An arginine on a helix of holo-[acyl-carrier-protein] synthase from Eubacteriales marks the site considered here, which also takes in several phenylalanines and a loop rich in small residues. The binder is an antibody Fv.

Target sequence: MILGIGVDSIEISRVVKAMEKEYFVHRIFTEKERAEMEHAKRRGASDFAGKEAVVKAFGTGFAGIDACEVEILRRESGAPYVTLYGAARKKAEEMGITDWKISITNTKEVATAFVIAVADDVKE

Starting design: VH: QVQLVQSGAEVKKPGASVKVSCKAFGYTFTTYDIHWVRQAPGQGLEWVGWINPKSGETRYAQKFQGRVTMTRDTSISTAYMELSRLRSDDTAVYYCARLVGTLFPMMDSWGQGTMVTVSS VL: DIQMTQSPSSVSASVGDRVTIACQASQYIFKYLNWYQQRPGKAPQLLIYAASQLYSGVPSRFSGSGSGTDFTLTINSLQPEDFATYYCQQTFDEPLTFGGGTKLEIK

All structures and binding outcomes here are computational estimates, and none has been measured. Binder residues are labelled heavy or light, and numbering runs sequentially along each chain instead of following an antibody scheme. Each round mutates the parent, meaning the best design so far, and is compared with it.

What happens when light F30L in CDR-L1 is combined with light F92L in CDR-L3?

The design ranks far higher and becomes the parent. Light F30 lay against target I10, R14, V15, A18 and F48, whereas its replacement meets target R14 and F24. Light L92 keeps target F24 but gives up A18, K21 and a backbone hydrogen bond to R27. Elsewhere, heavy T102 gains a backbone bond with target I65, heavy P105 reaches target R27 and light Q27 bonds to target K21, while contact with target V55 is lost. The smaller side chains may let the antibody settle differently, though neither mutation can be credited alone.

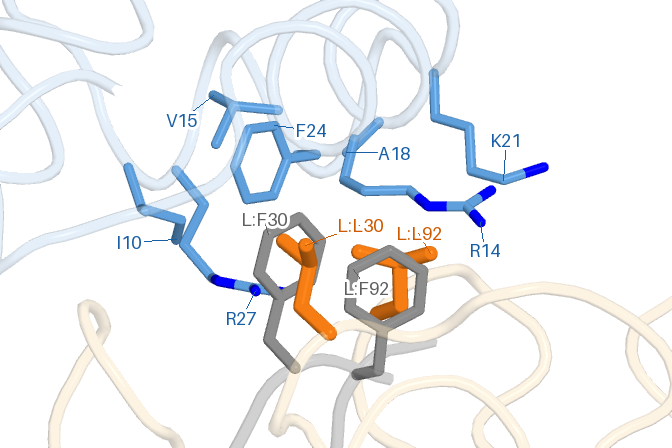
Light F30L and F92L with target I10, R14, V15, A18, K21, F24 and R27, showing old side chains in gray, new ones in orange and target residues in blue. Only one of the repeated predictions is pictured each time, with dashes for its possible hydrogen bonds; a bond that most other predictions lack is treated as absent in the text.

How does light Y28N, in CDR-L1, fare?

It ranks far lower, so the tyrosine stays. Its ring rested against target R14, while asparagine only grazes target E11 and R14. Heavy T102 also loses its bond with target I65, and new contacts with target V55 and Y23 do not compensate. A broad aromatic face probably suits the arginine better than a short amide does.

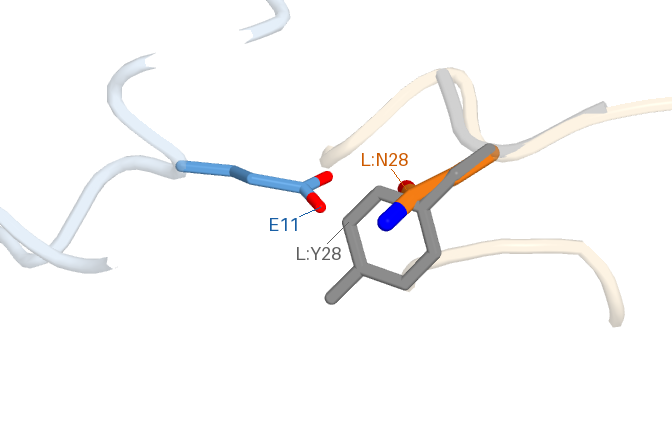
Light Y28N near target E11, with the old binder laid onto the new pose.

What follows from pairing heavy T102N with heavy P105L in CDR-H3?

The predicted effect is strongly negative, and neither is kept. In the parent, both residues touch target R27, and heavy T102 hydrogen-bonds with target R27, I65, D66 and A67. The variant cannot be placed reliably on the target. Losing threonine's bonds or proline's rigidity could unsettle the loop, but this round cannot separate the two.

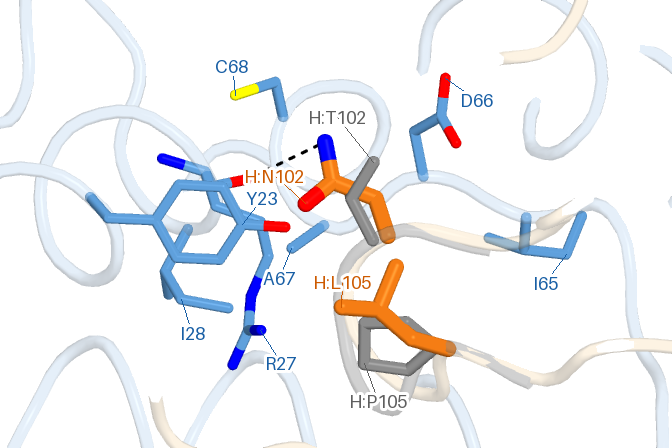
Heavy T102N and P105L with target Y23, R27, I28 and I65 through C68.

Where does a design with heavy G101A in CDR-H3 and light Y49D in the framework rank?

Far lower than the parent, which stands. Light Y49 lay against target F62 and A63 and bonded to their backbone, while aspartate makes no lasting contact. Heavy A101 gains a backbone bond with target D66, which glycine only brushed, but heavy T102 loses its hold on target R27 and its bond to D66. Either mutation could be responsible, and added contacts with target E52 and F48 do not offset the losses.

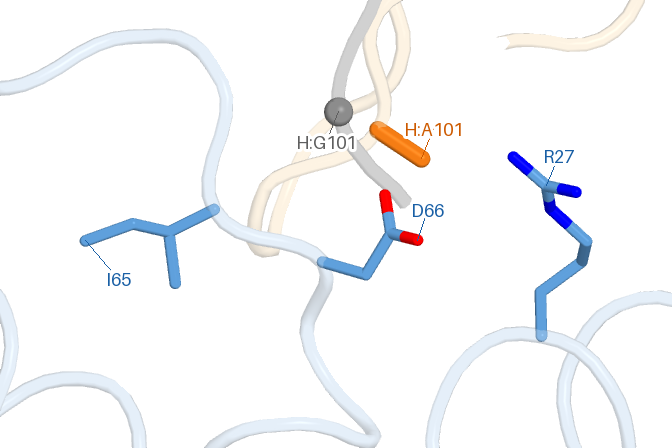
Heavy G101A beside target R27, I65 and D66.

What does light L30V do in CDR-L1?

It has a large negative predicted effect, and leucine is retained. Leucine touched target R14 and F24, but the valine design has no dependable modelled position. Valine is shorter and branches closer to the backbone, so it may fail to span those two residues despite being hydrophobic too.

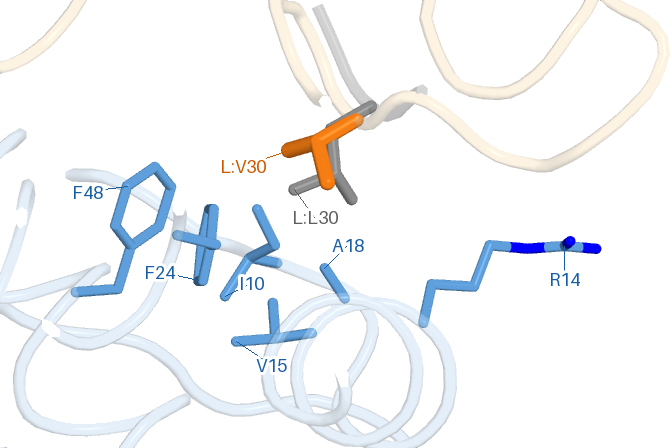
Light L30V among target I10, R14, V15, A18, F24 and F48.

How do heavy G101I and heavy T102V perform together in CDR-H3?

The pair ranks far lower and is dropped. Heavy G101 skimmed target I65 and D66, next to the hydrogen bonds of heavy T102, and no trustworthy arrangement emerges for the variant. Valine lacks threonine's hydroxyl, and isoleucine adds bulk where there was no side chain. Either might disturb the loop.

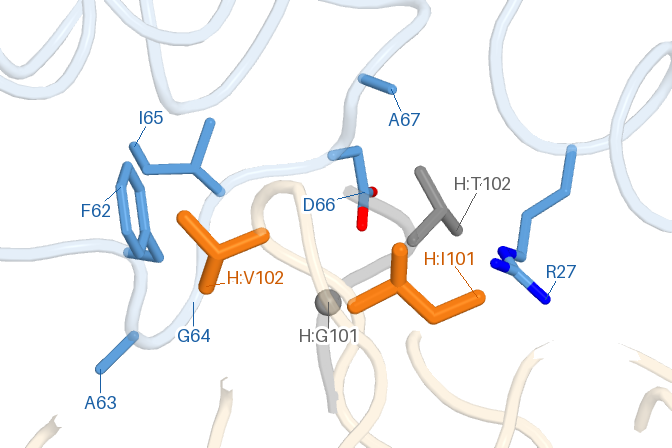
Heavy G101I and T102V laid onto the earlier design's pose, with target R27 and F62 through A67.

What is the effect of light Y49F in the framework?

The predicted effect is about neutral, and the parent keeps tyrosine. Phenylalanine still meets target A63, but loses the contact with target F62 and the hydrogen bonds to the backbone of both. This suggests that the ring matters more than its hydroxyl.

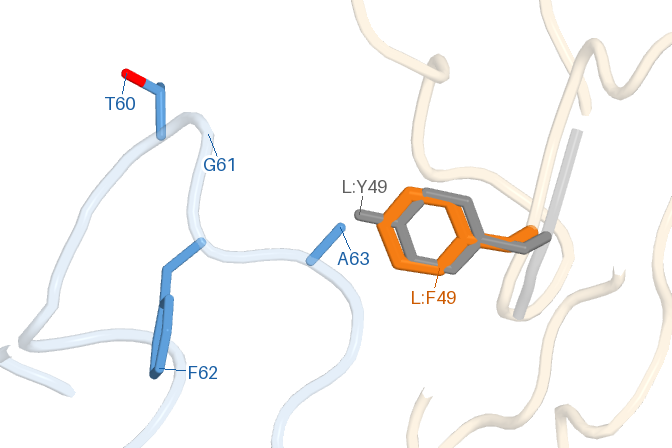
Light Y49F next to target T60, G61, F62 and A63.

How does heavy T102R, in CDR-H3, compare with the parent?

It ranks lower and is not carried forward. Arginine preserves the contacts with target R27 and D66 and the backbone bonds to R27 and I65, but the bonds to target D66 and A67 disappear. Although heavy L103 gains target V55, a long, charged side chain apparently cannot stand in for threonine's short hydroxyl-bearing one.

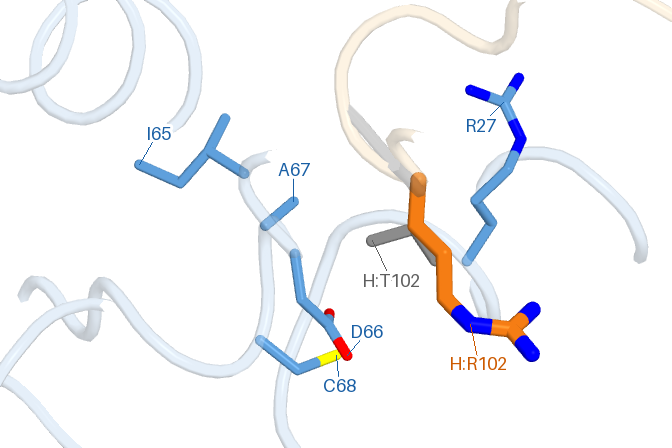
Heavy T102R with target R27, I65, D66, A67 and C68.

And heavy T102N on its own?

This ranks far lower, so threonine remains. Asparagine still touches target R27 and D66, but of the hydrogen bonds only the one to R27 survives, and light Y49 slips off target A63. Losing the bond with target I65, which arginine kept, may explain the steeper fall. The mutation is thus damaging even without heavy P105L, whose own effect remains unknown.

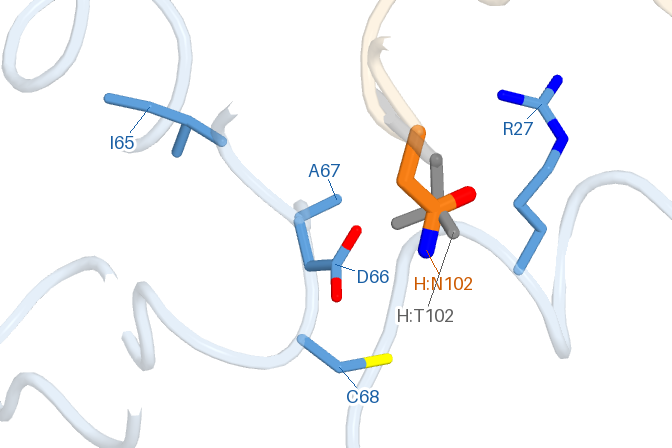
Heavy T102N with target R27 and I65 through C68.

What comes of heavy M106L, further along CDR-H3?

The predicted effect is positive, and this design becomes the parent. Both side chains sit against target A63, so the contacts do not explain the gain. One possibility is that the less flexible leucine gives up less freedom on binding.

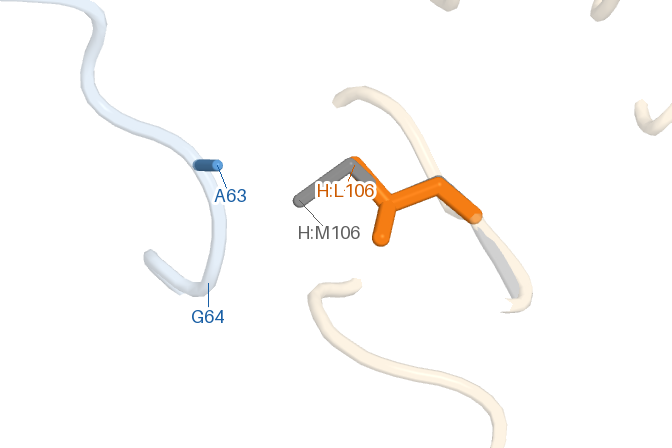
Heavy M106L beside target A63 and G64.

Where does the framework mutation light Y49S place the design?

It ranks far lower and is set aside. In this parent, tyrosine leans on target A63. Serine holds no stable contact, and a new one between light Y32 and target R27 does not make up for it. Since phenylalanine was tolerated, the missing ring is the likely cause.

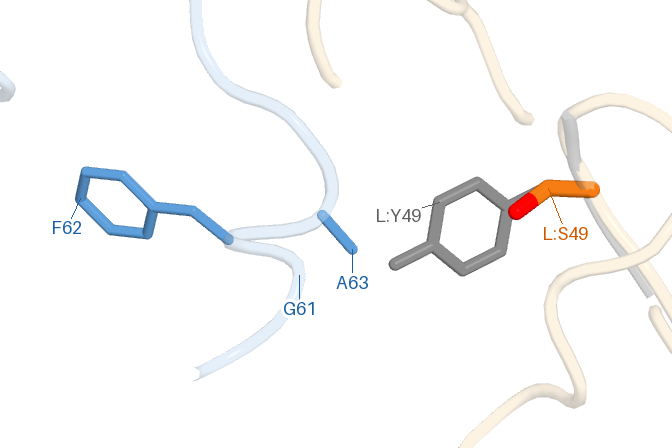
Light Y49S near target G61, F62 and A63.

How does the design respond to light Y32V in CDR-L1?

The predicted effect is large and negative, leaving the parent unchanged. Tyrosine bridged target F24 and F48, while valine engages neither. Light L92 also loses target K21, although heavy L103 picks up target I28 and K51 and light Y55 meets target A63. The two phenylalanines seem to favor a partner with an aromatic ring's reach.

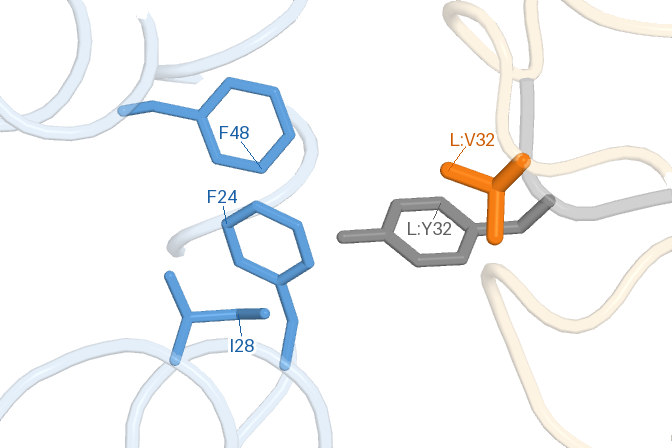
Light Y32V with target F24, I28 and F48.

What does heavy L106D bring to CDR-H3?

A far lower rank, so leucine stays. Leucine covered target A63, and the aspartate design yields no reliable binding geometry. Burying a charge against alanine's methyl group is probably costly, a problem that neither methionine nor leucine has.

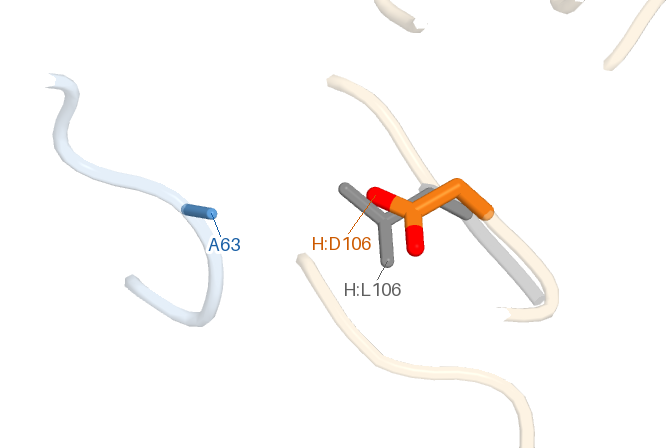
Heavy L106D laid onto the earlier design's pose, beside target A63.

What results from heavy F104Y in CDR-H3?

It ranks higher and is kept. Phenylalanine already touched target E52. Tyrosine holds that contact, adds a hydrogen bond to the same residue and also meets target F62. Meanwhile, light L92 trades its contact with target K21 for a backbone bond to target R27. The hydroxyl plausibly gives the glutamate a polar partner that a bare ring cannot.

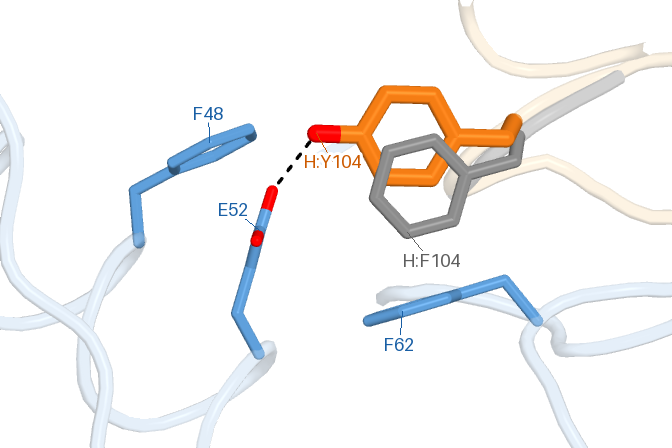
Heavy F104Y with target F48, E52 and F62.

This last design is the best overall, carrying light F30L, light F92L, heavy M106L and heavy F104Y. It ranks far higher than the start, and its interface is predicted with confidence.

Final design: VH: QVQLVQSGAEVKKPGASVKVSCKAFGYTFTTYDIHWVRQAPGQGLEWVGWINPKSGETRYAQKFQGRVTMTRDTSISTAYMELSRLRSDDTAVYYCARLVGTLYPLMDSWGQGTMVTVSS VL: DIQMTQSPSSVSASVGDRVTIACQASQYILKYLNWYQQRPGKAPQLLIYAASQLYSGVPSRFSGSGSGTDFTLTINSLQPEDFATYYCQQTLDEPLTFGGGTKLEIK

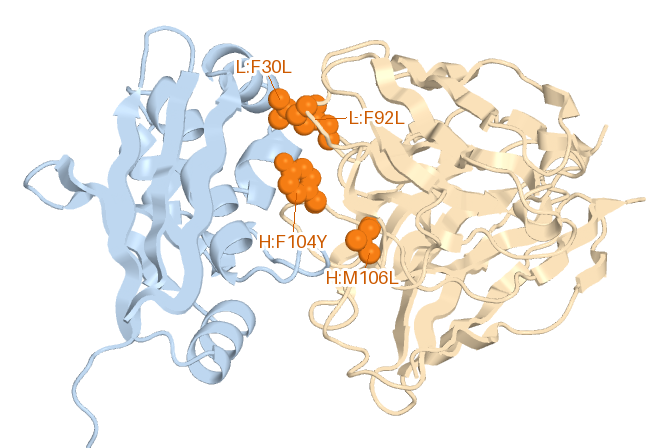
The whole final complex, with the target in pale blue, the binder in pale orange and side chains that differ from the start as orange spheres.

Against this target, the predictions favor a CDR-H3 anchored by threonine at heavy 102, hydrogen-bonded with target R27, I65, D66 and A67. Around it, heavy L103 nestles among target F48, F62, I65 and A67, and heavy P105 meets target R27. They also favor tyrosine at heavy 104 for target E52, and leucine at heavy 106 for target A63.

On the light chain, the predictions favor aromatic rings at 28 for target R14, at 32 for target F24 and F48, and at 49 for target A63, where the hydroxyl appears optional. Near target F24, leucines at light 30 and 92 are preferred as a pair over phenylalanines. Light Q27 and D93 supply polar partners for target K21, though neither is varied here.

The predictions argue against exchanging those three rings for small side chains, shortening light 30 to valine, putting aspartate at heavy 106, or replacing heavy T102 with asparagine or arginine. Mutations at heavy G101 and P105 fare poorly only as tested, alongside other changes, so the case for keeping those two is less certain.